Mutating a minibinder against a bacterial CheW-like domain

The binder covered a surface of a bacterial CheW-like domain-containing protein where strands, flanked by helices and loops, present hydrophobic side chains alongside charged ones. None of these binders was made or assayed, so every structure and every effect on binding is a prediction.

Target sequence: MNKFVVFQLEREQYAVPIEYVISIEKMVEPTIIPQMPDYMVGVVRIRGELVPVLDTRKLLYERPFEEMDKTRLVVTMAKDISVAFIVDEAKEILDIPEEAVKQVNMLAYQQTPYLVGVASLPERLIILMDPNRLFAHLEEADEIKEHIHSHQ

Starting binder, 71 residues: NPGGELTPGELERLRRVLRERDPELAEFLETLSREERRELAQFVRKYPGLPPPVLPIYMQVFFERVAKRRQ

A model of the two together, with the target as the first chain:
Amino acid sequence: MNKFVVFQLEREQYAVPIEYVISIEKMVEPTIIPQMPDYMVGVVRIRGELVPVLDTRKLLYERPFEEMDKTRLVVTMAKDISVAFIVDEAKEILDIPEEAVKQVNMLAYQQTPYLVGVASLPERLIILMDPNRLFAHLEEADEIKEHIHSHQ
Amino acid sequence: NPGGELTPGELERLRRVLRERDPELAEFLETLSREERRELAQFVRKYPGLPPPVLPIYMQVFFERVAKRRQ
């Protein structure tokens, strides 16, 4: 069985494997860091660790998030950094069977390696995402990591 | 027109995104019958505003459905 955290961005549902997820937090006002890209909203301290907060809607839809009551931070763990992704709503933890999952083709994967598949369920399409690949794909990922590590 | 075909603008946007991101899907698009294009229009209009990285994933789902039906 494979468990995923399902979240909403705009009209679409996305899922990340639960093993990547540290926590789901209510939106808090991040501390702004000057001269960072516009998708980096700022930083927050979560469980003693400084964590960059990224505007996932800006990254995927090229428009900024709009904070609402259901807005959440999905906090993920990579090897050397935790990252908080702003989502419109954290919906559920869902067991997605392998037979429901279709892989993206090789060319699309090379261009957007963080979109790894789609789960086709009754009346639902859920896009499977690798949050570590999303962060690693960012042009400014190393700059963000350096700022975080130097201010821990 | 909920039952109509994709507008020329809608179709051209779809062609442009698929040619850039998934040429095999772009080729499959050109093989659709008139009835299959009407189904495509209905499918596309259920998901307005899909960003370019996501659009090919939804098209893959639709085209696989079409391909299975053709068998």
């Amino acid at each position: 069985m494979n468990k995923f955290v399902v979240f909403q961005l705009e009209r679409e549902q996305y899922a990340v494997p639960i093993e990547y997820v540290i926590s789901i937090e209510k939106m808090v006002e991040p501390t702004i860091i000057p001269q960072m890209p516009d998708y980096m909203v700022g930083v927050v301290r979560i469980r003693g660790e400084l964590v960059p907060v990224l505007d996932t809607r800006k990254l995927l839809y090229e428009r900024p998030f709009e904070e609402m009551d259901k807005t959440r931070l999905v906090v993920t763990m990579a090897k050397d950094i935790s990252v908080a992704f702003i989502v419109d709503e954290a919906k559920e933890i869902l067991d997605i069977p392998e037979e429901a999952v279709k892989q993206v083709n090789m060319l699309a994967y090379q261009q957007t390696p963080y979109l790894v598949g789609v789960a086709s369920l009754p009346e639902r399409l859920i896009i499977l995402m690798d949050p570590n690949r999303l962060f690693a794909h960012l042009e400014e990922a190393d700059e963000i990591k350096e700022h975080i590590h130097s201010h821990q | 027109n909920p039952g109509g075909e994709l507008t020329p603008g809608e179709l051209e946007r779809l062609r442009r995104v698929l040619r850039e991101r998934d040429p095999e899907l772009a080729e499959f698009l050109e093989t659709l019958s008139r009835e299959e294009r009407r189904e495509l229009a209905q499918f596309v209009r259920k998901y307005p505003g899909l960003p370019p990285p996501v659009l090919p994933i939804y098209m893959q789902v639709f085209f696989e459905r079409v391909a299975k039906r053709r068998q």

At the start, V54, I57, Y58 and V61 of the binder's fourth helix lay across a target patch including V118, L125 and I127. The preceding loop reached the target's R11, E12, L60 and Y61. Each mutant was built on and compared with the incumbent, the best design up to that point.

L50->A in that loop, together with P53->G, ranked better than the start. The smaller residues largely let go of the target's E12 and T112, respectively, and hydrogen bonds to its Q103 and Q111 were lost. In exchange, binder I57 settled against target Y109 and I127, and binder Y58 hydrogen-bonded to target E12. A trimmer loop may have helped the helix seat itself, though neither mutation can be credited alone. Both were kept.

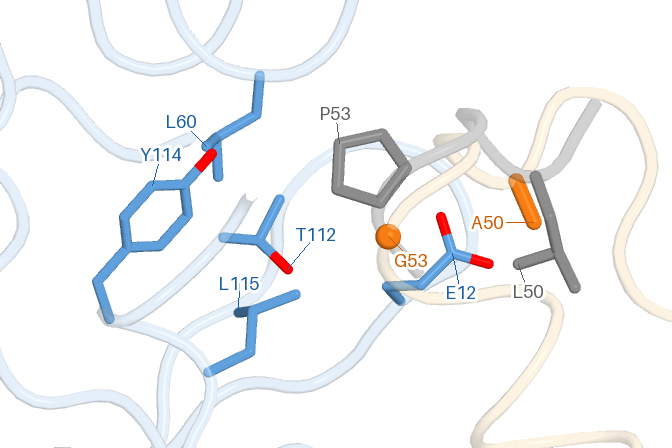
L50->A and P53->G near target E12, T112 and L115, with old side chains gray, new ones orange and target residues blue. Throughout, dashed lines are the polar contacts of just the one model drawn; the text counts only contacts that most of the models share.

The predicted effect of K46->Y in the third helix with Q60->R in the fourth was negative. The tyrosine made a backbone hydrogen bond to target R11, which the lysine had only brushed, while the arginine gave up the glutamine's faint contact with target K102 and Q103. These contacts did not clearly explain the decline.

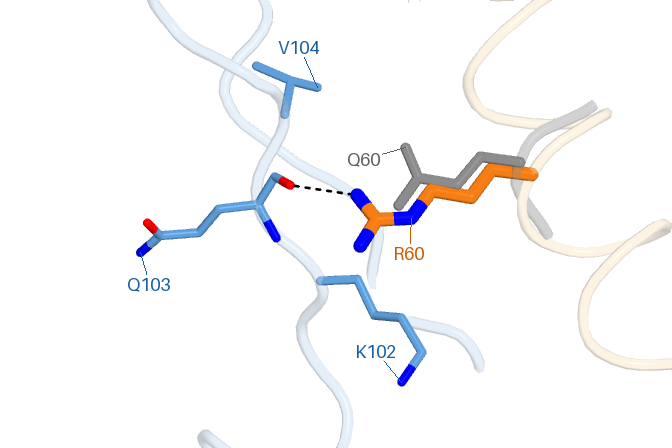
Q60->R beside target K102, Q103 and V104.

E20->M, in the first helix, underperformed in silico. The glutamate had hydrogen-bonded to target Q111, whereas methionine found no lasting partner, and the binder shifted on the target. Losing that polar link may have contributed.

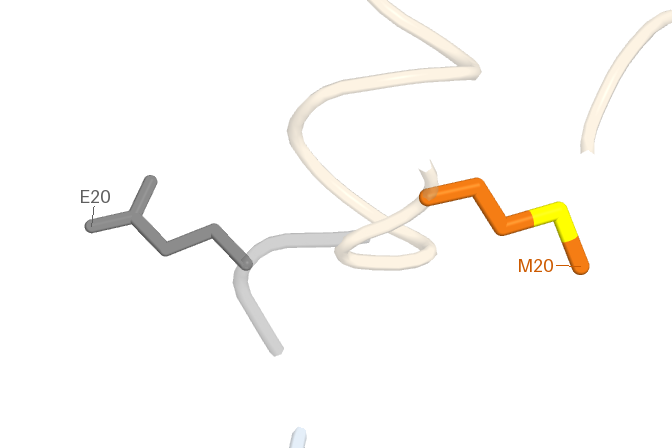
E20->M, with the old binder overlaid on the new pose.

Next door, R21->H was expected to give a stronger binder and was carried forward. Arginine had leaned on and hydrogen-bonded to target Q111; histidine lay against target A108 and Y109 instead, where a compact ring plausibly fitted better. Elsewhere, binder K46 gained a salt bridge to target E123, and binder R45 and G49 gained backbone hydrogen bonds to target R11 and E12, although binder Y58 lost its bond to that glutamate.

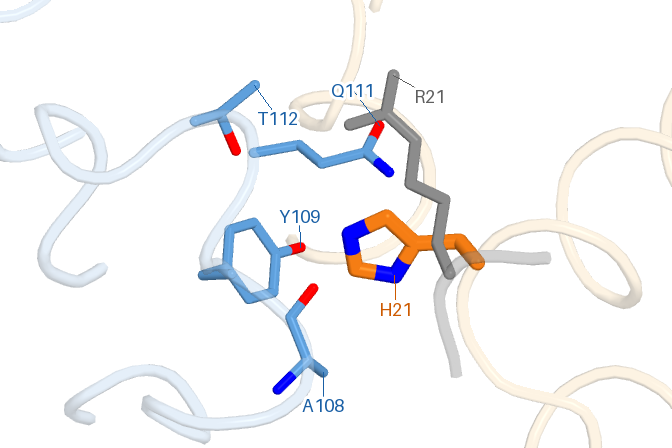
R21->H among target A108, Y109, Q111 and T112.

V44->I, in the third helix, ranked worse. Neither residue held a contact with the target, but binder G53 and I57 lost their backbone hydrogen bonds to target Y109. The extra carbon may have acted indirectly, through the binder's own packing.

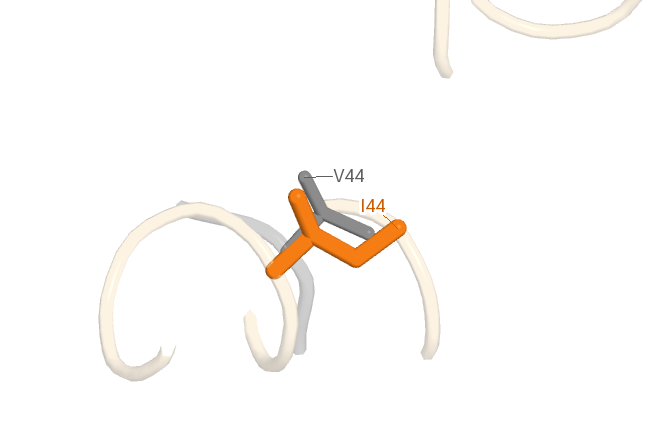
V44->I, with no target residue near enough to draw.

Predicted affinity was far lower with R45->V in the third helix and Y47->R in the loop. Valine lacked the backbone hydrogen bond to target R11, and the new arginine only grazed target L125, where the tyrosine had rested. An aromatic ring probably suited that leucine better than a charged chain, but either mutation could have been responsible.

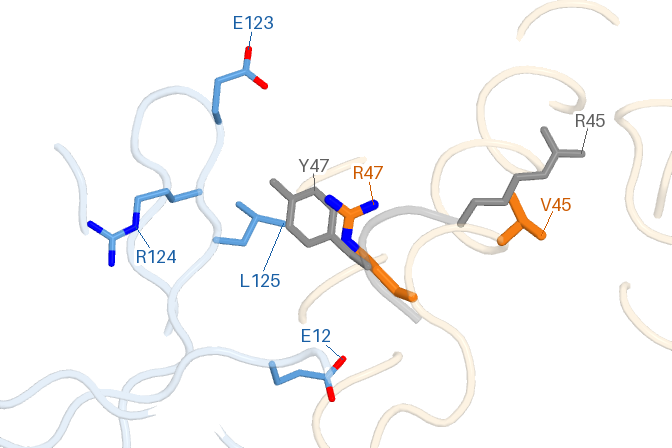
R45->V and Y47->R near target E12, E123, R124 and L125.

The mutant combining A50->V in the loop with V54->T in the fourth helix ranked far worse. Alanine had contacted target Y61 and valine target I127, but the new complex could not be modelled reliably. Crowding in the loop and a hydroxyl on a hydrophobic patch were both possible causes.

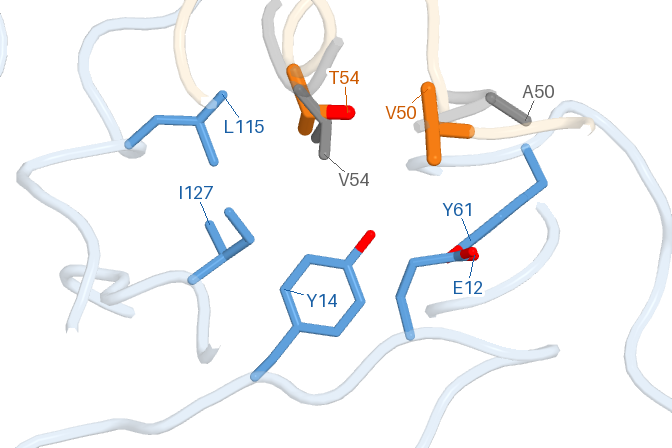
A50->V and V54->T with target Y14, Y61 and I127.

V54->Y alone had a large negative predicted effect. Tyrosine retained the valine's contact with target I127 and added Y14 and L115, yet binder P51 came off target L60 and binder I57 off target L115. The ring seemed to win its contacts at its neighbours' expense.

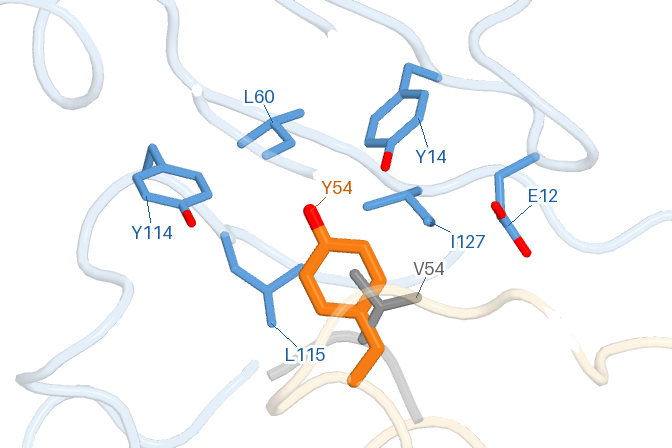
V54->Y among target Y14, L60, L115 and I127.

G49->T in the loop, paired with R65->T in the fourth helix, was expected to make a much weaker binder. Glycine's backbone hydrogen bond to target E12 gave way to glancing contacts, and arginine's hydrogen bond to target S120 disappeared. Threonine may have been too restrictive for the loop, too short to replace arginine, or both.

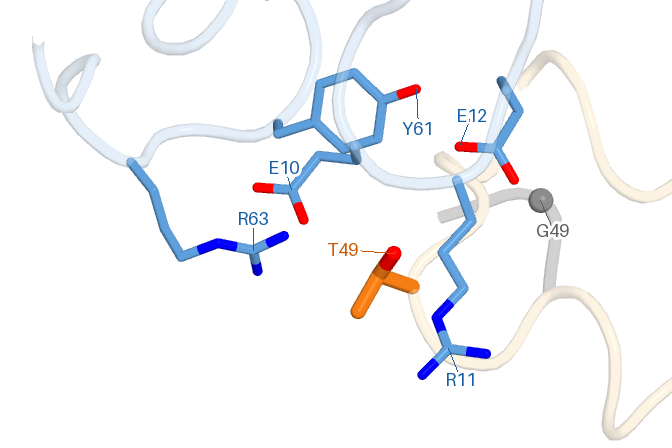
G49->T near target R11, E12 and Y61, with the old binder overlaid on the new pose.

H21->Q with Y58->E in the fourth helix underperformed severely in silico, leaving no trustworthy placement of the binder. Histidine had covered target A108 and Y109, and tyrosine target E12, L125 and I127. A glutamate there would face a like charge and hydrophobic neighbours, a plausible penalty that this pair did not isolate.

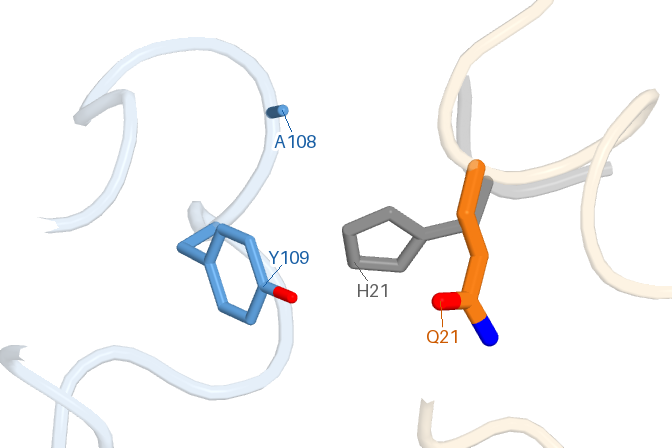
H21->Q by target A108 and Y109, with the mutant overlaid on the earlier pose.

K46->A with Y58->R ranked far worse, again without a dependable model of the complex. The mutations removed the lysine that had paired with target E123 and the ring that had covered target L125 and I127. Neither charge had fared well at binder position 58, though each came with a second mutation.

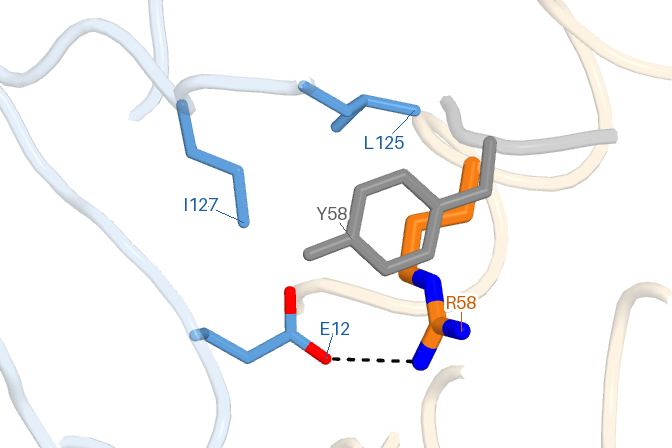
Y58->R with target E12, L125 and I127.

Combining H21->G with the loop mutation P52->Y gave much lower predicted affinity. Tyrosine engaged target Q111 and T112, where proline had made little contact, but glycine had no side chain to lay on target A108 and Y109. Binder P51 also left target L60 and Y61, suggesting that the loop had been disturbed.

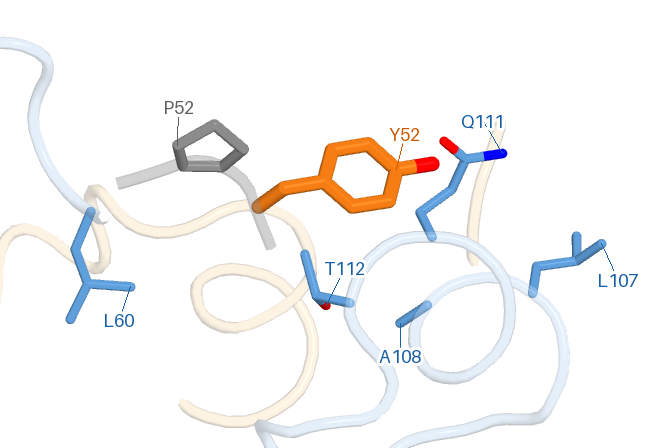
P52->Y near target L60, Q111 and T112.

On its own, A50->I ranked far worse. Alanine's contact with target Y61 was replaced by a mere brush with target E12, and the binder moved, losing its bonds to target R11 and E123. Together with the leucine and valine results, this suggested that the position favored a small side chain.

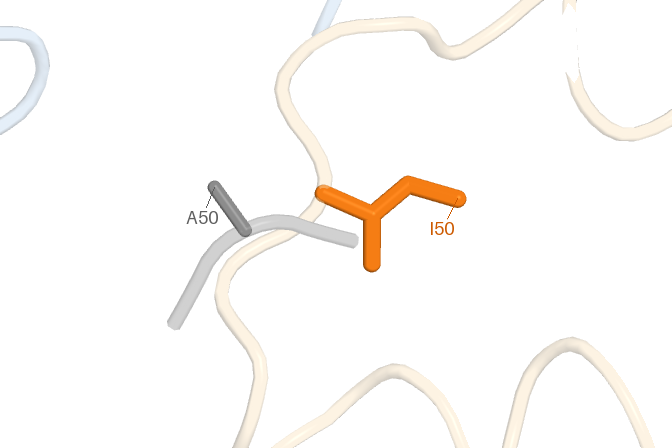
A50->I, with the old binder overlaid on the new pose.

For H21->N with R65->G, the predicted effect was strongly negative. Asparagine only skimmed target N105, L107 and Q111 instead of resting on A108 and Y109, and glycine dropped the hydrogen bond to target S120. Either loss could have mattered.

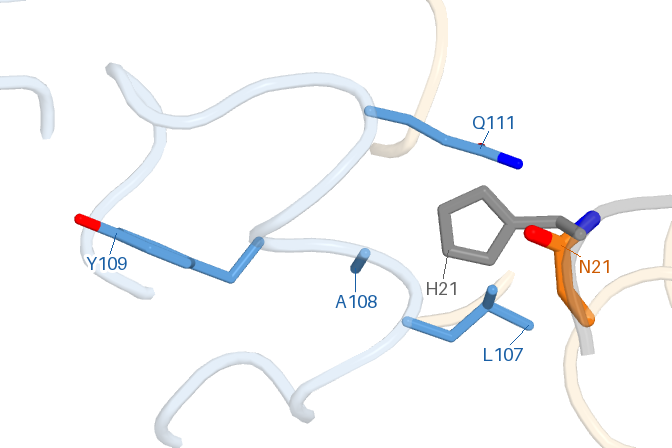
H21->N near target L107, A108, Y109 and Q111.

L14->I in the first helix with E64->D in the fourth outperformed the incumbent in silico, and both were retained. Neither residue at binder position 14 had a lasting target contact. The shorter aspartate preserved glutamate's salt bridge to target K102 without packing against it. The contacts did not account for the gain.

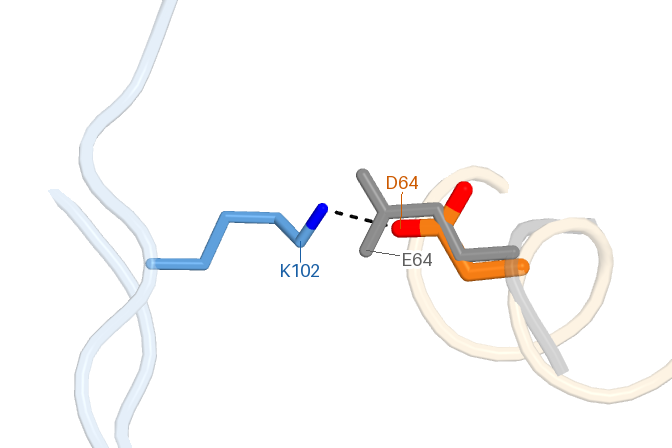
E64->D beside target K102.

A50->P with P56->K in the fourth helix was expected to yield a weaker binder. The new proline lost alanine's contact with target Y61, while lysine exchanged a faint contact with target Y109 for one with N105. Binder I57 also lost its backbone hydrogen bond to target Y109, perhaps because relocating a proline altered the backbone.

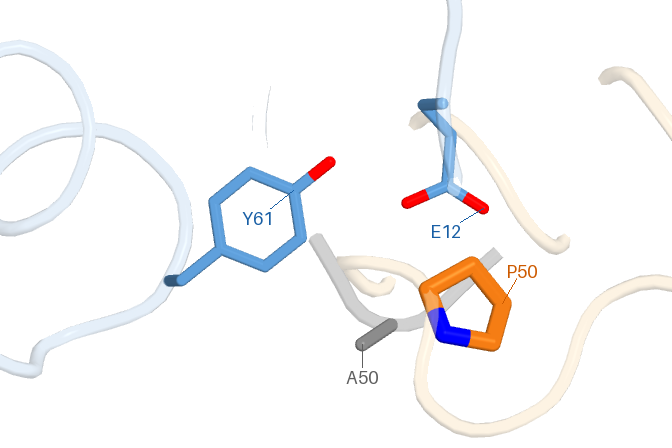
A50->P near target E12 and Y61.

The best design overall carried L14->I, R21->H, L50->A, P53->G and E64->D. It ranked far better than the start, and its interface was predicted with confidence.

Final sequence: NPGGELTPGELERIRRVLREHDPELAEFLETLSREERRELAQFVRKYPGAPPGVLPIYMQVFFDRVAKRRQ

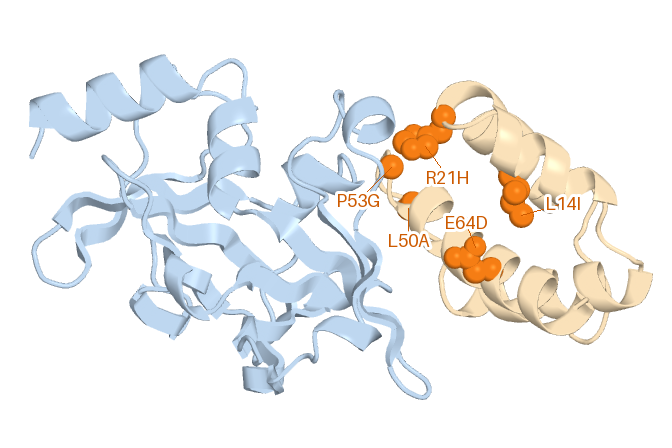
The final complex, with the target pale blue, the binder pale orange and side chains that differ from the start as orange spheres.

Against this target, the predictions favor a hydrophobic helix face, made of binder V54, I57, Y58 and V61, over target V118, L125 and I127, with binder F43 and Y47 also covering that leucine. They favor a compact loop that sets binder A50 and P51 against target Y61 and lets binder G49 and G53 form backbone hydrogen bonds to target E12 and Y109. Histidine is preferred at binder position 21, against target A108 and Y109. Polar links complete the modelled interface, from binder K46, D64 and R65 to target E123, K102 and S120, respectively.

Single mutations argue against added bulk at binder positions 44, 50 and 54, and against replacing binder E20 with methionine. Paired mutations argue, less certainly, against charges at binder positions 47 and 58 and against shortening binder R65.